Scientist: A tryptophan sits just ahead of the paired cysteines in our target, NrdH-redoxin from a Chloroflexota bacterium, and a nanobody is designed against that site.

The target sequence is MNNSDIKFYTATWCGYCQSLKAFMDRNEINYSSFDIDENPDKIDDLYKYQNGGRTIPMLVYSDDDHQVNPKPNDVLKKIQSLN

The starting nanobody is QVQLQESGGGLVQAGGSLRLSCAASGNISSIHIMGWYRQAPGKERELVASIASSGKTYYADSVKGRFTISRDNAKNTVYLQMNSLKPEDTAVYYCAAFEFRFLSGSSRAAEITIYWGQGTQVTVSS

Structure prediction before any mutation:
């Protein structure tokens, strides 16, 4: 699915990030991970999308829309809207 | 609150070296990453190097092989050894410390707060 080119901002120590990851894996949602411990430069992306916030998890979709700390149903709804 | 005290900036000729230091004090128990940003005139601030509490390091491509970040945990101090300096390295260098806080409740999202030093000027003359 071309609409599944999702950027996932995460960290291994973030419990909800891992829960969201497990959800996306179960539903075969494609994403590229940006672990902030491995990619601390990507913290600036958090600031840009969130107008000064730096909260993880964050998803960025192919249309450059973003979600912060999303519920699973909101993720599915967004992906469906892109198809 | 976290306080960051930088030192070691100055004027140096191209090819020279400088060593920056940043000492952290205050409530530092939640600081996970420390590092250095720089901002040249007319440019956006960019992350130059960082070191996590795990020891993992990051370097911007423009400084790999020339800059080395290190940490003295006993002093809560990070150092940036800058070798083979170029005029393009001229910038204000800012120490940064990243505090990670969990939003209320278990297994919650996490928020990152950045504390900044006042900046130290590094000028590399040709």
């Amino acid at each position: 699915m071309n609409n599944s080119d999702i950027k996932f901002y995460t960290a291994t120590w973030c419990g909800y990030c891992q829960s969201l990851k497990a959800f996306m894996d179960r539903n075969e949602i494609n994403y590229s991970s940006f672990d902030i411990d491995e990619n601390p430069d990507k913290i600036d992306d958090l600031y840009k999308y969130q107008n000064g916030g730096r909260t993880i998890p964050m998803l960025v979709y192919s249309d450059d829309d973003h979600q912060v700390n999303p519920k699973p149903n909101d993720v599915l709804k967004k992906i469906q809207s892109l198809n | 609150q976290v306080q960051l005290q930088e030192s070691g900036g100055g004027l140096v000729q191209a090819g020279g070296s400088l060593r920056l230091s940043c000492a952290a004090s205050g409530n530092i128990s939640s600081i996970h990453i420390m590092g250095w940003y720089r901002q040249a005139p007319g440019k956006e601030r960019e992350l130059v190097a960082s070191i996590a509490s795990s020891g993992k390091t990051y370097y911007a491509d423009s400084v790999k092989g020339r800059f080395t970040i290190s940490r003295d945990n006993a002093k809560n101090t990070v150092y940036l050894q800058m070798n083979s300096l170029k005029p393009e390295d001229t910038a204000v260098y800012y120490c940064a410390a990243f505090e990670f806080r969990f939003l209320s409740g278990s297994s919650r999202a996490a928020e990152i707060t950045i504390y900044w030093g006042q900046g130290t000027q590094v000028t590399v003359s040709s």

Numbering runs sequentially along each chain, without an antibody scheme. How do they meet?

Colleague: Every structure and outcome here is a computed prediction, untested by experiment. The nanobody's CDR3 lays F100, F102 and A110 against that tryptophan, W13, and forms backbone hydrogen bonds with target I56 and R54. Framework L47 and CDR2's Y58 rest on target P40 and D41.

Scientist: The first round makes F100N, A110S and I112K in CDR3. Is that variant predicted to bind more strongly?

Colleague: No, far more weakly. Originally F100 touches target W13 and I36, A110 touches W13 and I56, and I112 touches I36 and I43. The variant has no reliable placement. Polar groups probably suit this greasy surface poorly, though no single change can be blamed.

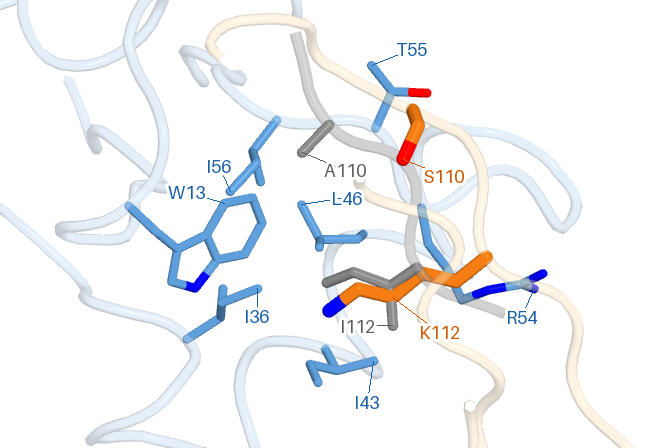
I112K and A110S near target W13, I36 and I56, with old side chains gray, new ones orange and target residues blue. Each close-up shows one of several predicted models, with close polar atoms joined by dashes; the text follows the consensus of the predictions, so the two can differ.

Scientist: True or false: I33T in CDR1 with I112F would boost predicted affinity.

Colleague: False, it goes down. I33 only grazes target I36 and D37, while I112 is well seated, and afterward the docking is uncertain. Phenylalanine keeps the hydrophobic character, so its shape may be the trouble, or threonine may share the blame.

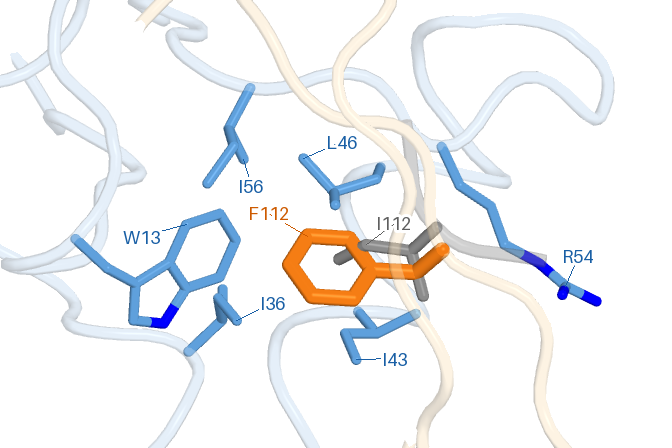
I112F beside target I36, I43 and R54.

Scientist: Gain, loss or no change from A109L in CDR3?

Colleague: A predicted loss. A109 rests against target N69, and with leucine no dependable pose emerges. I infer there is little room for a bigger side chain.

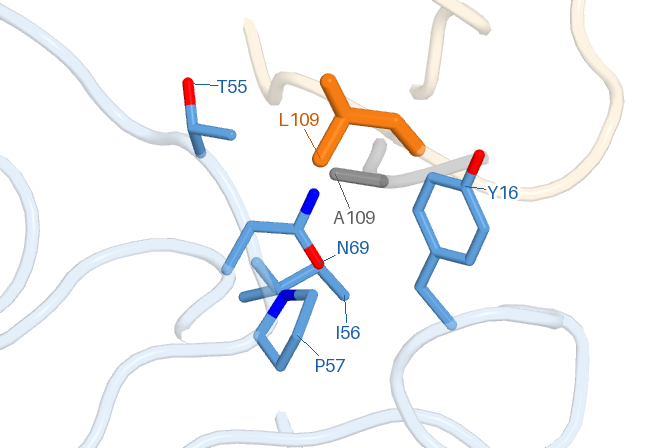
A109L near target Y16, P57 and N69.

Scientist: Which way does L103R, also in CDR3, move binding?

Colleague: Neither way, in the prediction. L103 just brushes target T55, and arginine finds no lasting partner, so this side chain seems to contribute little. The starting design remains the current lead.

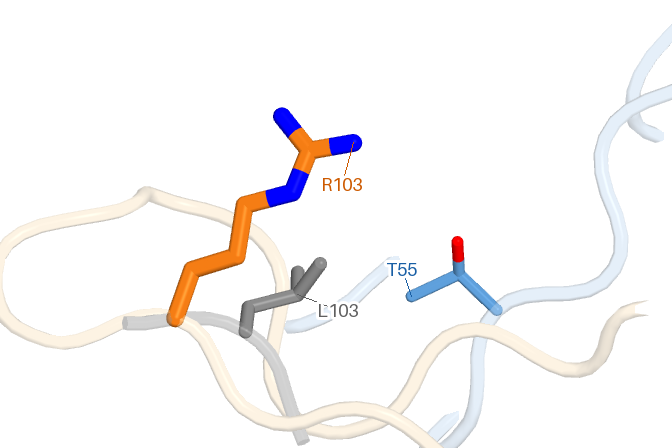
L103R with target T55.

Scientist: Does combining F98W, F100L and I112P in CDR3 make a stronger binder?

Colleague: No, the model makes it much weaker. These positions cover target W13, I36 and I43, and the variant cannot be placed with confidence. Proline lacks an amide hydrogen and constrains the chain, which could disturb the backbone pairing with target R54, but its effect isn't isolated.

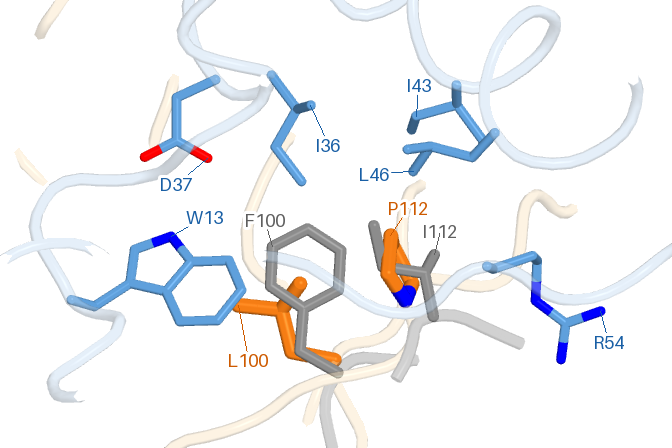
I112P and F100L near target W13, I36 and R54.

Scientist: True or false: S50N in CDR2, with F98Y and I112M, would raise affinity.

Colleague: False; predicted affinity falls sharply. S50 skims target P40, and F98 and I112 both lean on target I43. With no trustworthy pose afterward, I can only suspect that altering both disrupts the fit around I43.

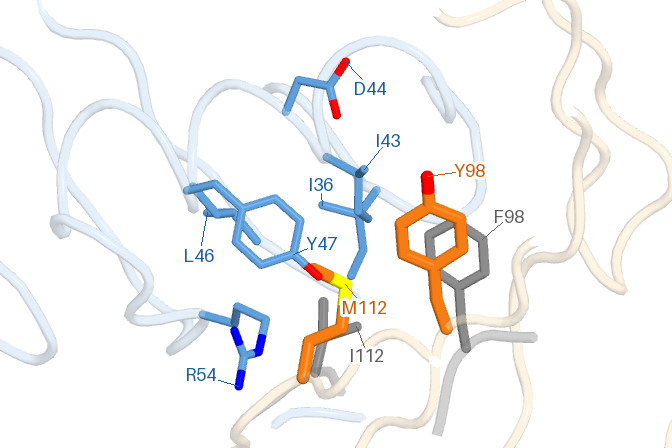
I112M and F98Y around target I36 and I43.

Scientist: Gain, loss or no change from S50T and Y58R in CDR2, plus I112E?

Colleague: A large predicted loss, again without a settled pose. S50 is marginal, but Y58's ring covers target P40 and D41. Arginine near D41 and glutamate near target R54 look complementary, yet they may sacrifice more packing than the charges repay.

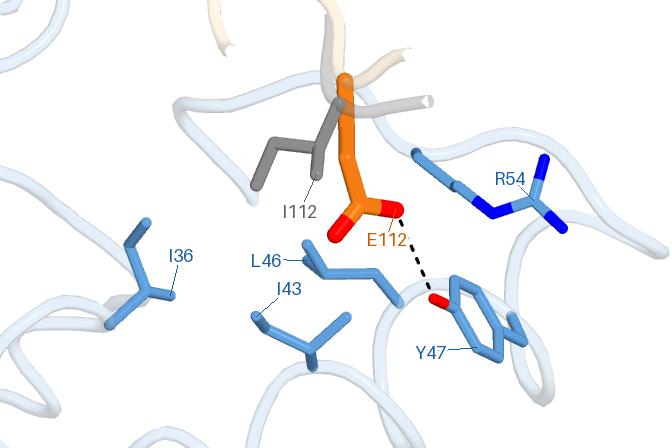
I112E among target I36, I43 and R54.

Scientist: And the direction for F100L with I112W?

Colleague: Steeply downward, as computed. Both original residues meet target I36, and the variant has no convincing arrangement. Both replacements are hydrophobic, so greasiness alone seems insufficient. We still have the starting design.

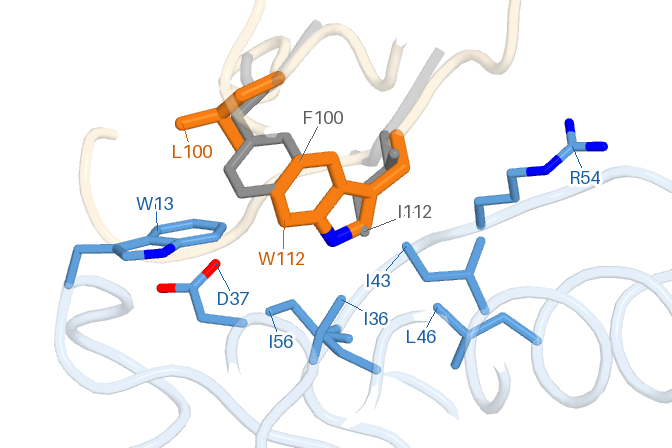
I112W and F100L near target W13, I36 and I43.

Scientist: Is the variant with R108G and I114V, both in CDR3, a stronger binder?

Colleague: Yes, it is predicted stronger and becomes the current lead. R108 grazes target C14, G15 and Y16, whereas glycine grazes only Y16. Valine keeps I114's contact with target R54, and nanobody Y37 gains a hydrogen bond to target D44. Trimming may let the loop settle, though either change could be responsible.

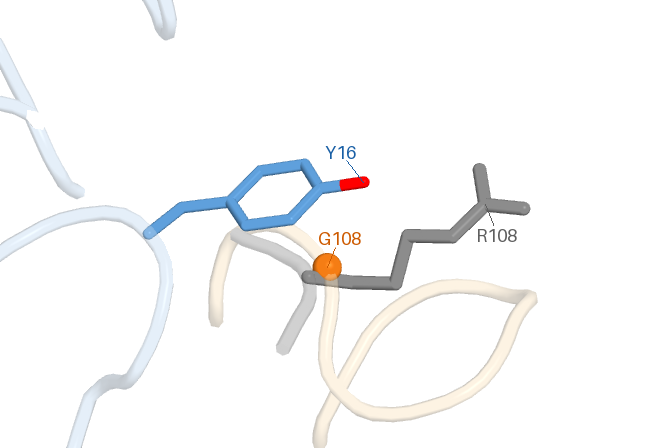
R108G beside target Y16.

Scientist: True or false: F100M would boost affinity.

Colleague: True, predicted affinity rises, and we carry it forward. Methionine touches target W13 and I36 just as phenylalanine does, and H32 in CDR1 gains a hydrogen bond to target D37. A flexible hydrophobic chain may fit more comfortably than a rigid ring.

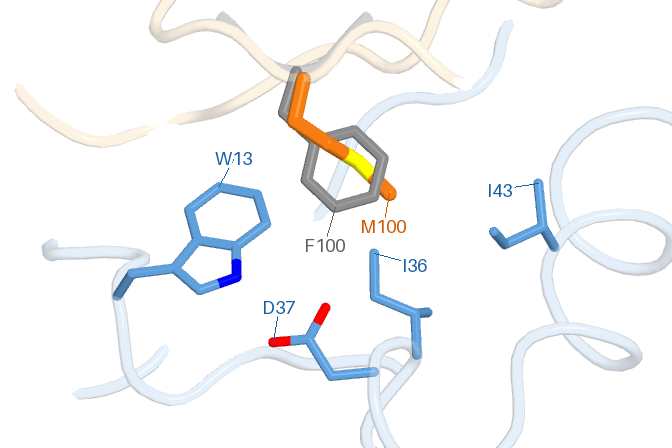
F100M with target W13, I36 and D37.

Scientist: Gain, loss or no change from I33K in CDR1, with S107Q and V114A in CDR3?

Colleague: A heavy loss in the model, which no longer settles on a pose. I33 lies lightly against target I36, D37 and P40, S107 skims Y16, and V114 packs against R54. Lysine might crowd the interface, or alanine might be too short. The current lead stays.

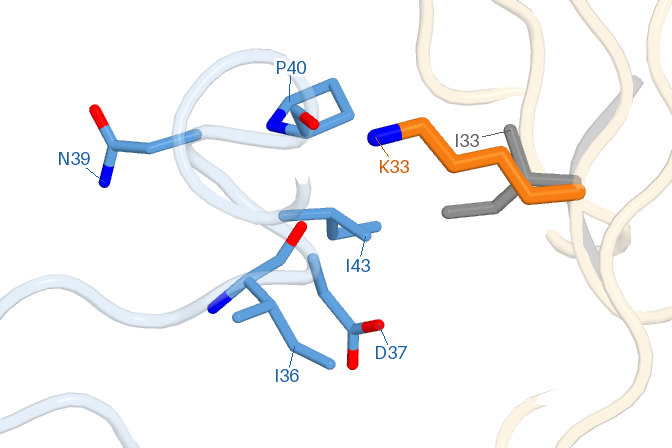
I33K near target I36, D37 and P40, with the variant laid onto the earlier design's pose.

Scientist: Which direction for A52N in CDR2, with A109G and E111K in CDR3?

Colleague: Upward by prediction, so all three enter the current lead. A52 has no steady partner, while asparagine just reaches target D37. A109 by now only brushes the target, and glycine makes a backbone hydrogen bond to target N69. Position 111 grazes target R54 and T55 either way. Glycine may allow a closer approach, but the credit can't be divided.

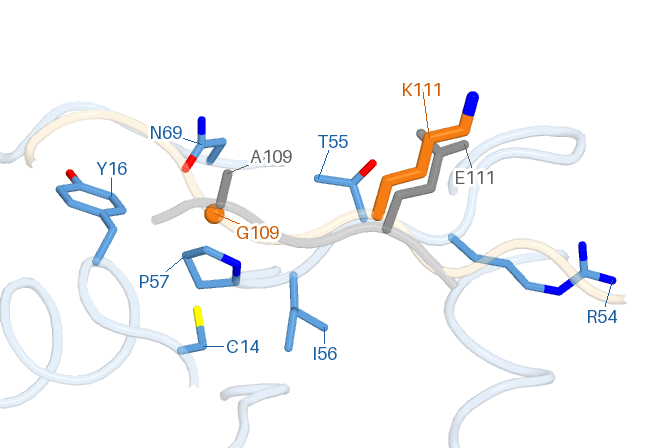
A109G and E111K near target R54, T55 and N69.

Scientist: Do A110S and K111S give a stronger binder?

Colleague: No, a far weaker one is expected. Position 110 keeps its backbone bond to target I56 and its W13 contact, but trades packing on I56 for C14. Position 111 stays peripheral. Nanobody F102 loses target W13, and G109 loses its bond to N69. A hydroxyl in this nonpolar spot may unsettle the loop, though K111S could contribute.

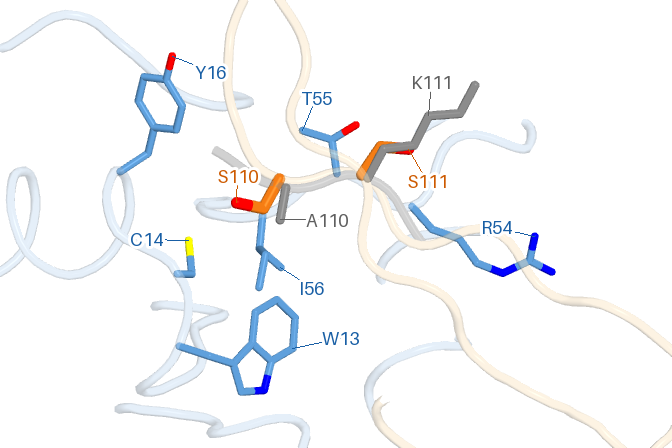
A110S and K111S near target W13, C14 and I56.

Scientist: True or false: F98Y alone would improve affinity.

Colleague: False; computed affinity drops. Both rings pack against target I43, so the contacts don't explain it. The added hydroxyl may be costly to bury.

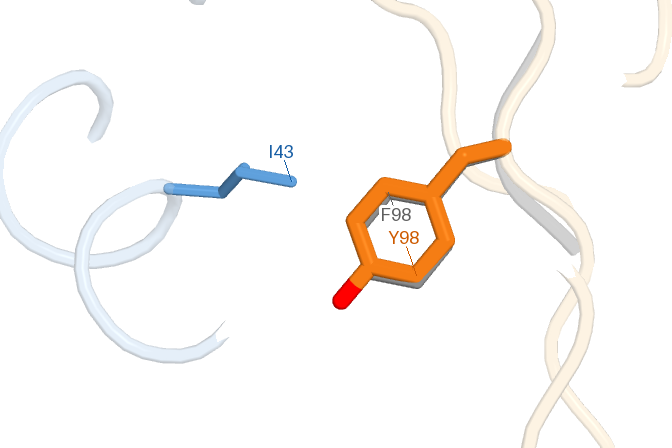
F98Y against target I43.

Scientist: Gain, loss or no change from I112Q alone?

Colleague: A large predicted loss. In the current lead, I112 packs against target I36 and R54 and pairs with R54's backbone, while glutamine leaves the docking unresolved. This isolates the position. Since hydrophobic replacements also appear only in poorer variants, isoleucine's branched shape probably matters along with its greasiness.

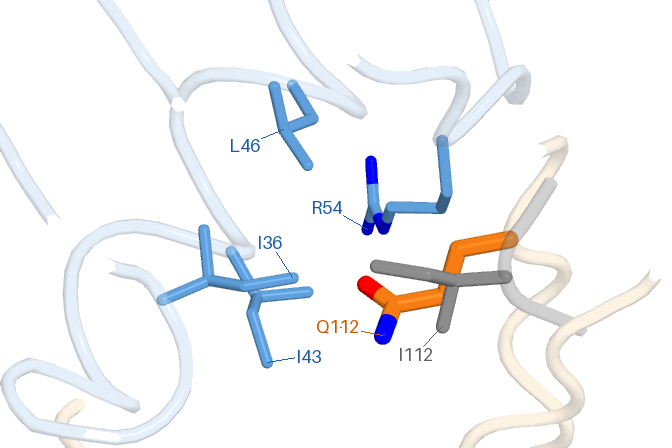
I112Q near target I36, I43 and R54.

Scientist: Which way does A110V move binding?

Colleague: Upward in the model, and it joins the current lead. Valine keeps target W13 and the I56 backbone bond, with its packing shifting from I56 to C14. Nanobody N52 now hydrogen-bonds to target D37, and L103's backbone to Y16, although G109's bond to N69 and I112's packing on I36 disappear. Serine also reaches C14, so I suspect the benefit comes from filling that space with nonpolar atoms.

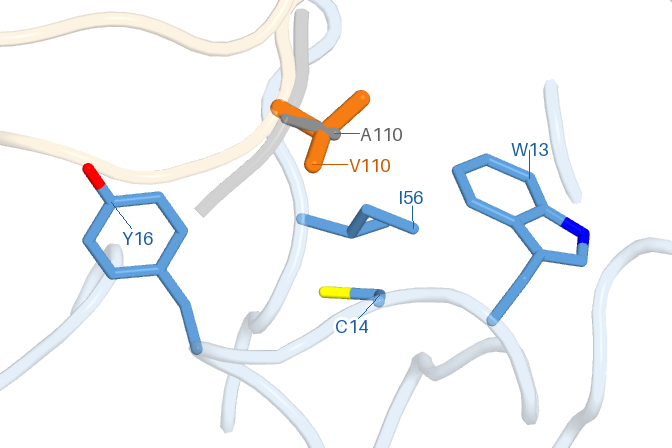
A110V among target W13, C14 and I56.

Scientist: Is the variant with K56L in CDR2, plus F98M and S106P in CDR3, stronger?

Colleague: Yes, it is predicted stronger, and all three are kept. K56 packs and forms a salt bridge with target E38, whereas leucine packs against D37, so that bridge seems dispensable. Methionine retains F98's contact with target I43. Position 106 has no steady contact before or after, though proline might stiffen the loop. Which change helps is unresolved.

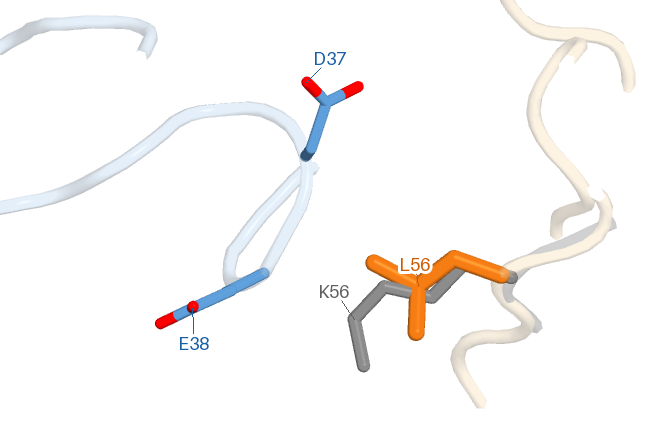
K56L beside target D37 and E38.

Scientist: True or false: G108D with G109T would boost affinity.

Colleague: False; predicted affinity falls a long way. Both glycines only skim the target around Y16, T55 and N69. Aspartate adds a backbone bond to Y16, threonine packs against T55 and N69, and nanobody I112 picks up target I43. But the backbone bonds from nanobody L103 to Y16 and S107 to N69 vanish. Side chains here may distort a turn that suits glycine.

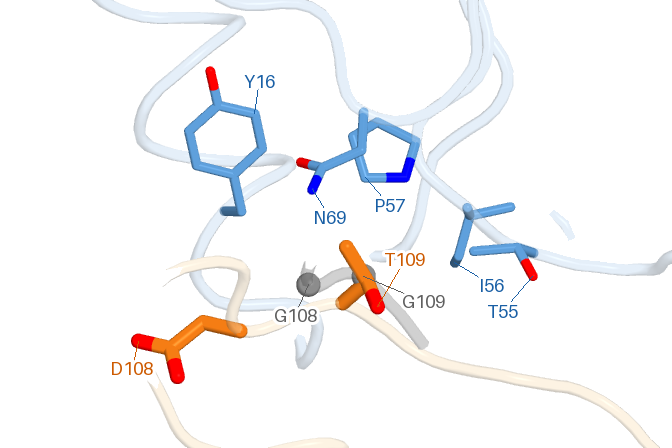
G109T and G108D near target Y16, T55 and N69.

Scientist: Which design is best overall?

Colleague: The one from the K56L, F98M and S106P round, which also carries A52N, F100M, R108G, A109G, A110V, E111K and I114V. It is predicted to bind far better than the start, with a confidently modelled interface.

Its sequence is QVQLQESGGGLVQAGGSLRLSCAASGNISSIHIMGWYRQAPGKERELVASINSSGLTYYADSVKGRFTISRDNAKNTVYLQMNSLKPEDTAVYYCAAMEMRFLSGPSGGVKITVYWGQGTQVTVSS

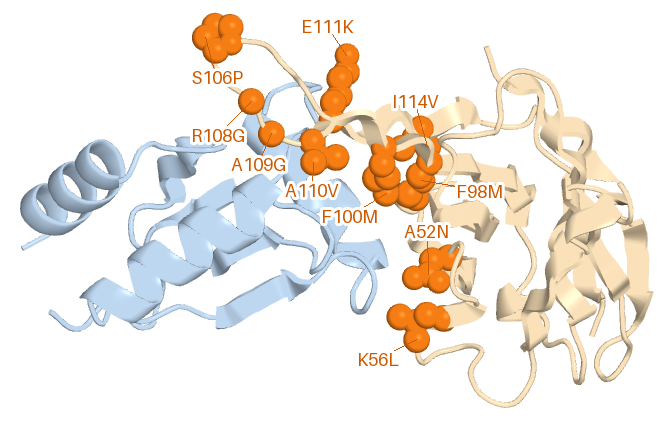
The whole final complex, with the target pale blue, the nanobody pale orange and side chains that differ from the start as orange spheres.

Scientist: So what does this target want from a binder?

Colleague: The predictions favor well-fitted nonpolar side chains over target W13, I36, I43 and I56. That means methionine at nanobody position 100, valine at 110 and isoleucine at 112, supported by M98, F102 and V114. The backbone at 110 and 112 pairs with target I56 and R54, and glycines at 108 and 109 appear to help the loop reach target Y16 and N69. Nanobody H32 and N52 supply hydrogen bonds to target D37, while L47 and Y58 cover P40 and D41.

The same predictions argue against replacing I112, adding bulk at 109 or putting tyrosine at 98, and less directly against polar side chains at 100 and 110. They favor a close fit over extra charge pairs or contacts that cost the loop its existing backbone bonds.